# Side-chain replacements in a minibinder against a bacterial ACT domain-containing protein

The binder covered a surface of a bacterial ACT domain-containing protein made up of a helix, the loop leading into it and the exposed edge of a neighboring β-sheet. All structures and binding effects reported here were predicted by computation, and none was measured.

Target sequence: MKRIEVISLNRIGLVREISNVIRRLNGNIITHTANVVTDEKNTYVSHFTADINFAASSENEAVSRRLRRIKNVRQVIVTDL

Starting binder, 77 residues: MSLAEAIKEQLEDIFLMLLEELEFNEEIEFIFTPNYKAPDESVEEVVKKFKKLFKKLEKLWKKKGKTLIVKFKKIKN

Predicted complex (target, then binder):
Amino acid sequence: MKRIEVISLNRIGLVREISNVIRRLNGNIITHTANVVTDEKNTYVSHFTADINFAASSENEAVSRRLRRIKNVRQVIVTDL
Amino acid sequence: MSLAEAIKEQLEDIFLMLLEELEFNEEIEFIFTPNYKAPDESVEEVVKKFKKLFKKLEKLWKKKGKTLIVKFKKIKN
Repeated sequence: MKRIEVISLNRIGLVREISNVIRRLNGNIITHTANVVTDEKNTYVSHFTADINFAASSENEAVSRRLRRIKNVRQVIVTDL
Repeated sequence: MSLAEAIKEQLEDIFLMLLEELEFNEEIEFIFTPNYKAPDESVEEVVKKFKKLFKKLEKLWKKKGKTLIVKFKKIKN
């Protein structure tokens, strides 16, 4: 199981695009946690966190690389649990 | 944009994502952790409205034989 954190500019469609990437990688979301914070520039930053079961072994960098293609993503952290 | 509007936008997006996940997933826990450094009535009103909507979504999952658990938490240090 992996924990995925996606830090990005908040926008409509962001969460759906993240979940679609995860689904194409054959991941199933177990837990999703959401937070919105304001940075120093008064810009809202979305913190998407999910614990995900992948049916087959997936490389963390491959997962991260796919998620970083999403518009406005600033950072992706993938951790084995 | 206000914090309440940003939270509303995020919760709408999550609601639609969880509605879509019903087709592909059997069980999800969603946890909302709002950023409350000080009381914000506009944020609380948004959260109150979405608690009702997510409760209905939990019932829809149950009707389909699936499980959605939604938790709204206060921000912790």

The binder's first helix lay across this surface, while its first strand paired with the sheet edge at target I30, H32 and A34. Each round altered the working design, meaning the best sequence up to that point. Target residues are labeled as such, and all others belong to the binder.

## Round 1: F to V at position 32

F32, in the pairing strand, only grazed target A34. Predicted affinity fell. Valine kept that marginal contact, but the backbone bond from E29 to target I30 disappeared, suggesting that the ring helped position the strand.

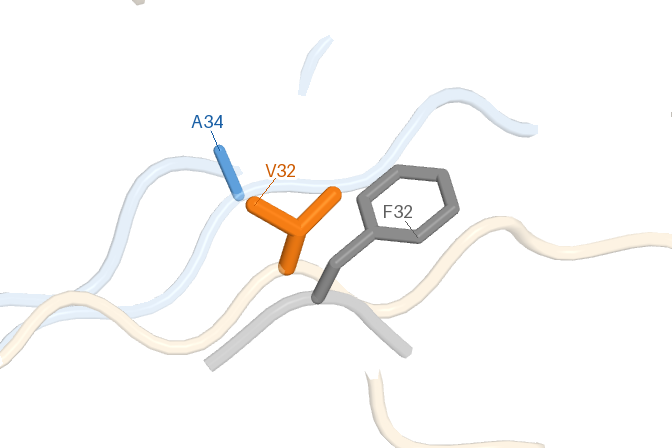
F to V at position 32 beside target A34, with the old side chain gray, the new one orange and the target blue. Each close-up shows one of several predicted models, with close polar atoms joined by dashes; the text counts only contacts that most of the models share.

## Round 2: E to M at position 29, F to Y at 30, T to S at 33

E29 paired with target I30 and H32, F30 lay against target H32 and A34, and T33 met target T33 and A34. The set was predicted to be very harmful. The binder shifted and all three positions lost steady contact, so disrupted strand pairing was the likely cause.

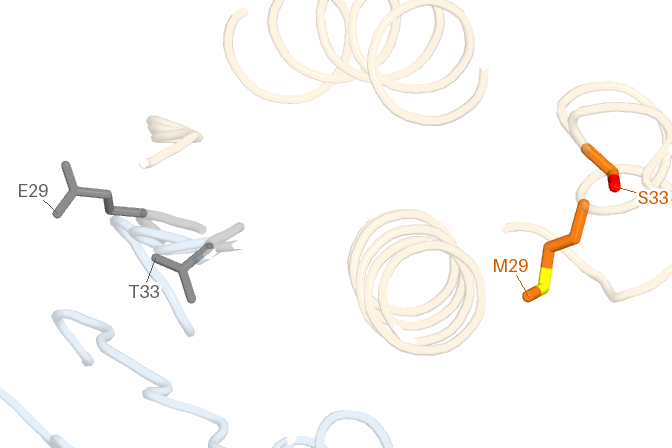
E to M at position 29 and T to S at 33, with the old binder overlaid on the new pose and no target residue close enough to draw.

## Round 3: D to S at position 13

D13, in the first helix, hydrogen-bonded to the backbone of target G13, L14 and V15. Predicted affinity dropped steeply. Serine still bonded to target L14 and V15 but lost target G13. Backbone NH groups at the start of a helix favor a negative charge, so aspartate probably capped the target helix better.

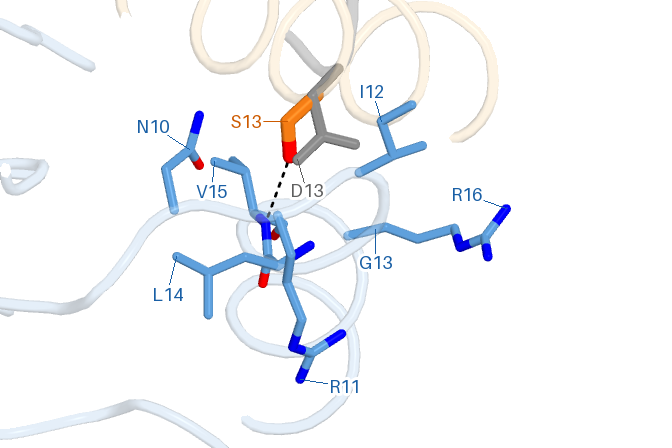
D to S at position 13, with target residues N10 through R16.

## Round 4: Q to D at position 10, E to H at 27, F to Y at 30

Q10 hydrogen-bonded from the helix to target S46 and the backbone of target N35. E27 brushed target I29 and I30, and F30 rested on target H32 and A34. A large fall in predicted affinity followed. D10 touched only target V36, H27 stayed peripheral, and Y30 traded target A34 for target T33. Losing the glutamine's bonds may have contributed.

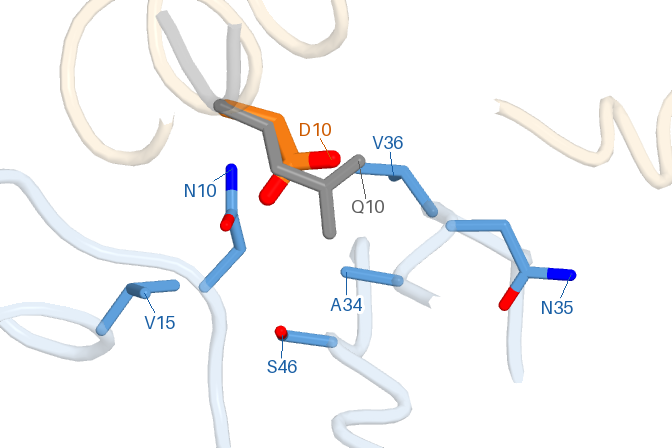
Q to D at position 10, with target residues including N35, V36 and S46.

## Round 5: T to I at position 33

Just past the strand, T33 touched target T33 and bonded to target A34 through both backbone and side chain. The replacement was predicted to be harmless, though it was not kept. Isoleucine retained the packing and backbone pairing, implying that the hydroxyl was dispensable in this design.

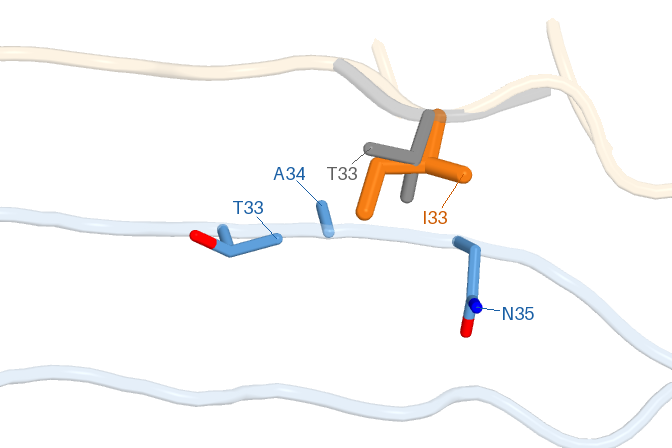
T to I at position 33, with target T33, A34 and N35.

## Round 6: L to H at position 3, A to L at 6, N to Y at 35

L3 and A6 sat against target Y44, while loop residue N35 skimmed target N35 through V37. Predicted affinity fell sharply. H3 and L6 still met target Y44, and Y35 paired with target V36, but Q10 lost its bond to target N35. Added bulk may have displaced the helix.

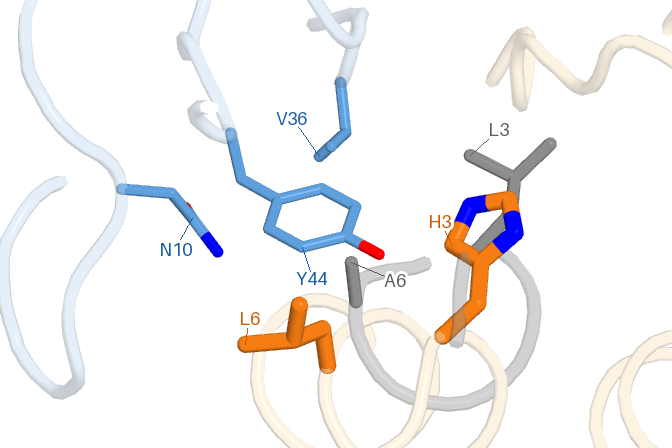
A to L at position 6 and L to H at 3, with target N10, V36 and Y44.

## Round 7: L to M at position 3, E to D at 27, F to I at 32

L3 contacted target Y44, E27 grazed target I29 and I30, and F32 grazed target A34. Together the replacements were predicted to be very harmful. M3 added a backbone bond to target Y44, but D27 and I32 made no lasting contact. As in round 1, removing the ring may have unsettled the strand.

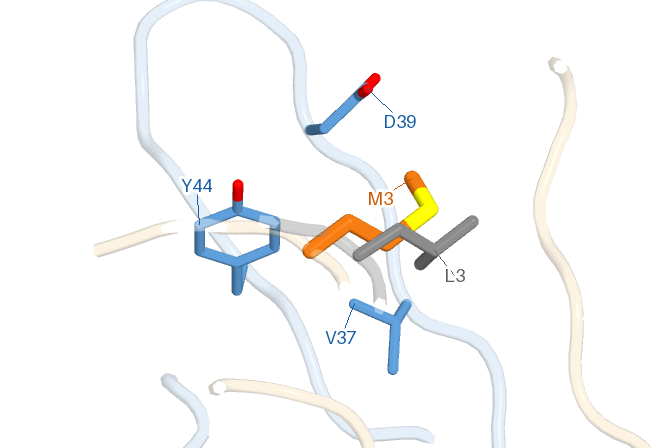
L to M at position 3, with target V37, D39 and Y44.

## Round 8: L to F at position 16, I to T at 31, V to I at 47

Helical residues L16 and V47 had no stable target contact, and I31 paired with target H32 and A34. Predicted affinity rose, and this variant succeeded the starting binder as the working design. F16 reached target R16, T31 preserved the pairing, and I47 remained outside the interface. An aromatic ring against arginine was a plausible benefit, although no replacement was tested alone.

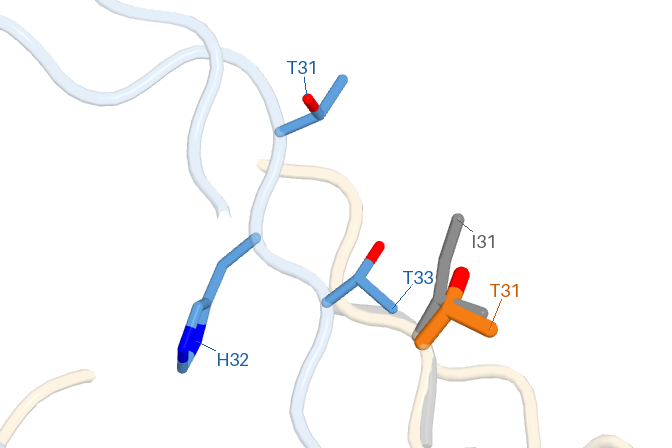
I to T at position 31, with target T31, H32 and T33.

## Round 9: L to D at position 3, E to W at 20, E to L at 27

L3 engaged target Y44, E20 formed a salt bridge with target R16, and E27 skimmed target I29 and I30. The combination lowered predicted affinity. D3 gained a side-chain bond to target Y44 and L27 stayed marginal, while W20 only brushed target S19. The tryptophan seemingly offered little in exchange for the salt bridge.

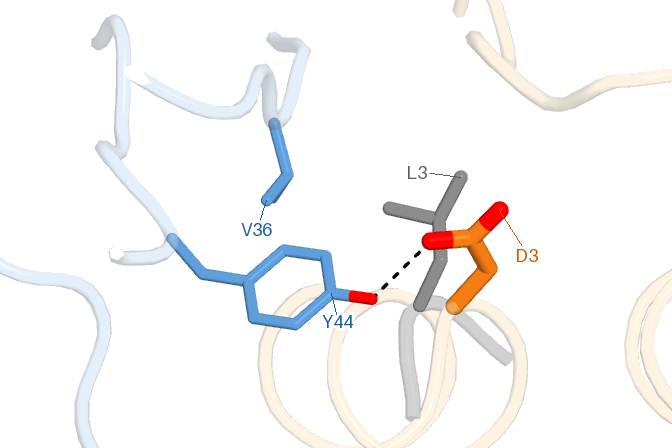
L to D at position 3, with target V36 and Y44.

## Round 10: I to Y at position 28

I28, early in the strand, leaned on target I29. The replacement was predicted to be helpful and entered the working design. Tyrosine kept that contact while adding packing and a hydrogen bond to target H32. Its longer reach and polar tip probably suited this partly polar patch.

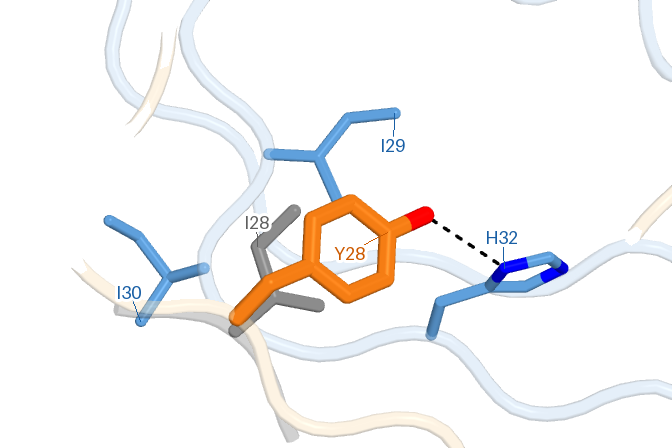
I to Y at position 28, with target I29, I30 and H32.

## Round 11: F to G at position 16, M to V at 17, Y to E at 28

F16 now only grazed target R16, M17 lay on target S19 and H32, and Y28 held target I29 and H32. Predicted affinity plunged. The binder could not be placed reliably, leaving its contacts unknown. Removing large side chains and putting glycine in a helix could both have contributed.

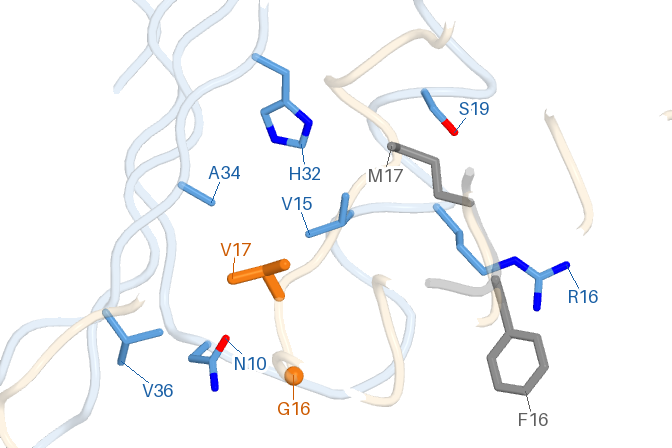
M to V at position 17 and F to G at 16, overlaid on the earlier pose near target residues including R16, S19 and H32.

## Round 12: A to S at position 6, E to R at 20, F to Y at 32

A6 met target N10 and Y44, E20 bridged to target R16, and F32 rested on target A34. Predicted affinity increased, and all three replacements were carried forward. S6 added a side-chain bond to target N10, R20 exchanged the salt bridge for a hydrogen bond to target N20, and Y32 extended to target N35. Any of these contacts with asparagines might have supplied the gain.

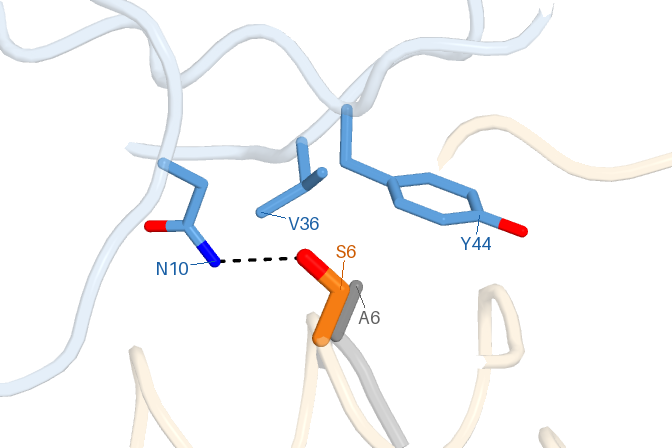
A to S at position 6, with target N10, V36 and Y44.

## Round 13: Y to V at position 32

Y32 lay against target A34 and N35. Valine was predicted to be very harmful. It scarcely reached target A34 and V36, and L3 slipped off target V36 and Y44. Together with round 1, this suggested that an aromatic residue here supported the wider binding geometry.

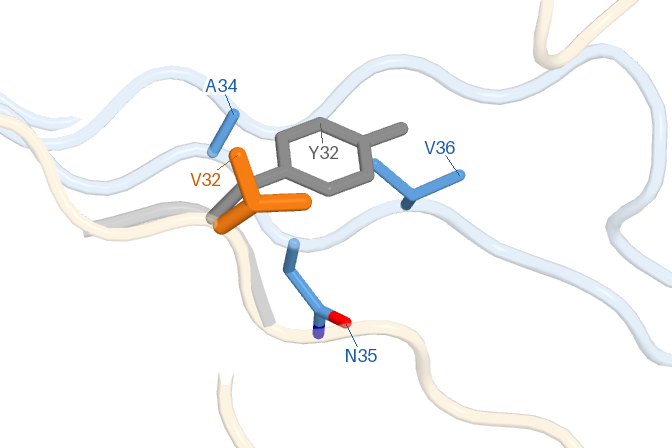
Y to V at position 32, with target A34, N35 and V36.

## Round 14: L to N at position 3, E to Q at 29, T to I at 33

L3 touched target V36 and Y44, E29 paired with target I30 and H32, and T33 bonded to target A34 and N35. Predicted affinity declined. Q29 maintained the pairing, but N3 lost target V36 and I33 lost its bonds to target N35. Since isoleucine was tolerated in round 5, either the other replacements or the loss of these newer bonds may have been responsible.

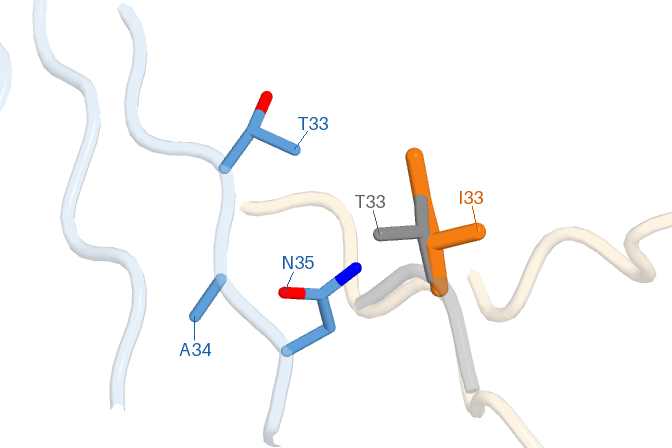
T to I at position 33, alongside target T33, A34 and N35.

## Round 15: E to L at position 9, R to E at 20, Y to F at 32

E9 contacted target I12 from the helix, R20 bonded to target N20, and Y32 covered target A34 and N35. The set was predicted to be harmful. L9 spread over target N10 through I12, E20 regained target R16, and F32 lost target N35. Reversing part of round 12 may explain the decline, although leucine could not be excluded.

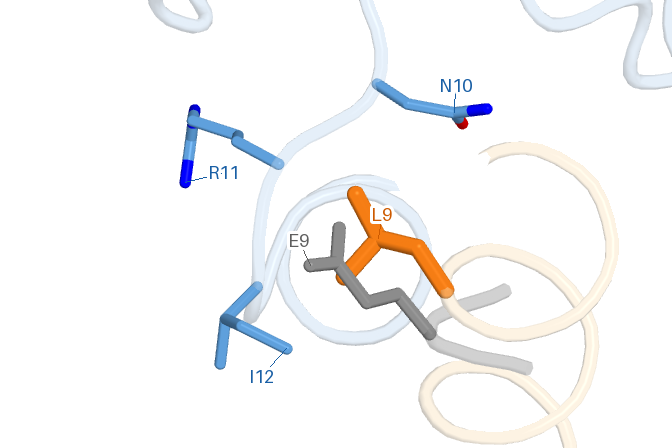
E to L at position 9, with target N10, R11 and I12.

## Round 16: Q to M at position 10, M to F at 17, F to L at 24

Along the helix, Q10 bonded to target N35 and S46, M17 met target V15 and S19, and F24 lay on target R23. Predicted affinity fell. M10 touched target A34 through V36 without hydrogen bonds, F17 added target R16, and L24 hardly reached target R23. The new packing apparently did not offset the losses.

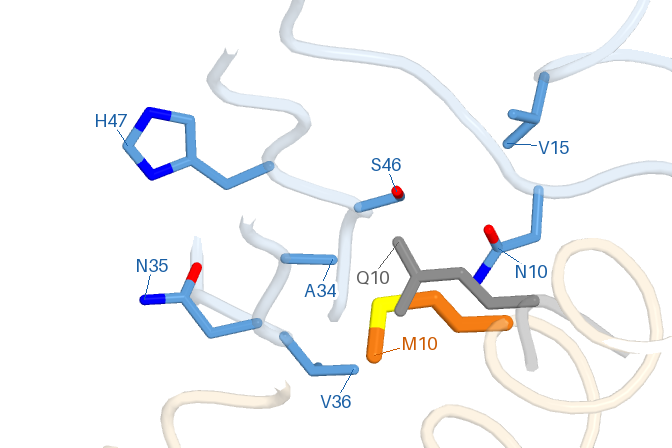
Q to M at position 10, with target residues including A34, N35, V36 and S46.

## Round 17: S to V at position 2, D to Y at 13, F to V at 24

S2 brushed target Y44, D13 bonded to the backbone of target G13 and L14, and F24 contacted target R23. The predicted loss of affinity was large. V2 and V24 had no steady partners, and Y13 lay on target V15 and R16 without hydrogen bonding. Given round 3, the missing helix cap was a likely contributor.

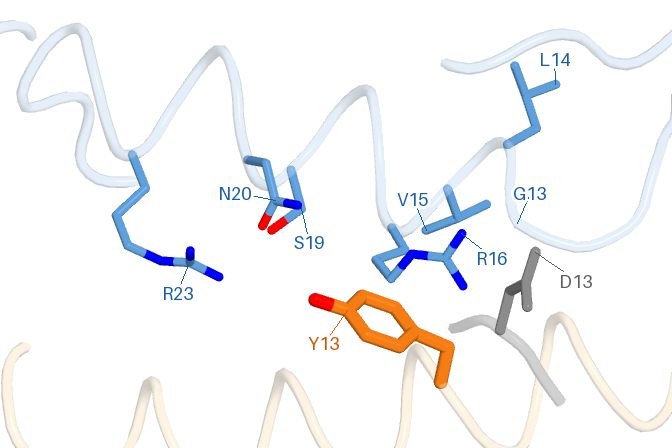
D to Y at position 13, with target residues including G13, L14, V15 and R16.

## Round 18: D to V at position 13

Besides bonding to target G13 and L14, D13 fitted against target V15. Predicted affinity fell steeply. Valine retained only the contact with target V15. Its side chain cannot accept hydrogen bonds, which presumably left the target helix uncapped.

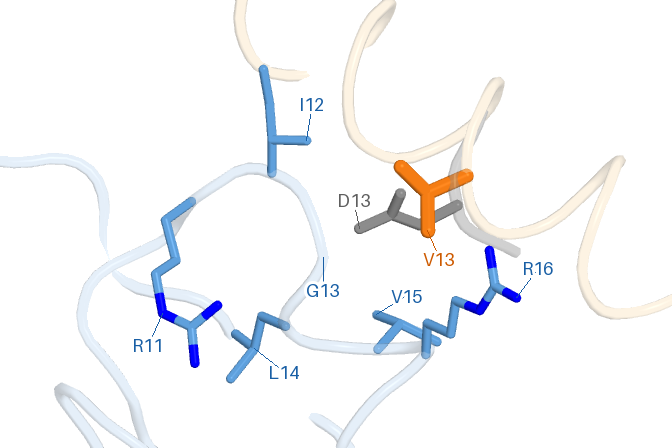
D to V at position 13, with target residues R11 through R16.

## Round 19: Q to N at position 10, N to L at 25, T to V at 33

Q10 bonded to target N35 and S46, loop residue N25 skirted target R23, N28 and I29, and T33 bonded to target A34 and N35. These replacements were predicted to be harmful. Binder N10 kept target S46 but lost target N35, L25 settled on target N28, and V33 retained only backbone pairing with target A34. Asparagine may have been too short to span glutamine's partners.

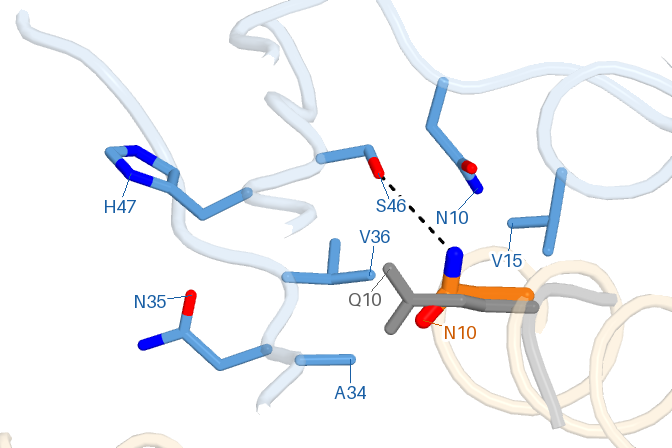
Q to N at position 10, with target residues including N35, V36 and S46.

## The best design and what the target favors

The working design from round 12 was the best overall: MSLAESIKEQLEDIFFMLLRELEFNEEYEFTYTPNYKAPDESVEEVIKKFKKLFKKLEKLWKKKGKTLIVKFKKIKN

It carried S6, F16, R20, Y28, T31, Y32 and I47. Its predicted affinity was far above that of the starting binder, and its interface was modelled with confidence.

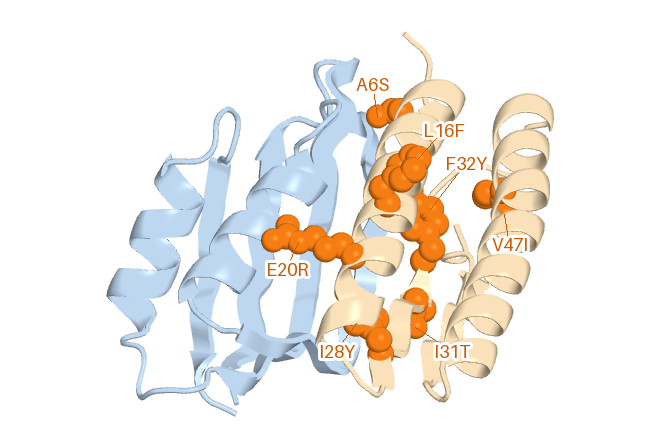
The whole final complex, with the target pale blue, the binder pale orange and side chains that differ from the start as orange spheres.

The predictions favored aspartate at binder position 13, apparently to cap the target helix, tyrosine at 28 against target I29 and H32, and an aromatic ring at 32 beside target A34. Single replacements supported each of these preferences. Backbone pairing through positions 29, 31 and 33 held the sheet edge and allowed some side-chain variation.

Less certainly, because the evidence came from combined replacements, the predictions favored glutamine at 10 to span target N35 and S46, leucine at 3 and a small residue at 6 against target Y44, methionine at 17 on the target helix, and phenylalanine at 24 against target R23. They argued most clearly against uncharged replacements at 13, β-branched aliphatic residues at 32, and combinations that stripped large side chains from the interface or pulled the paired strands apart.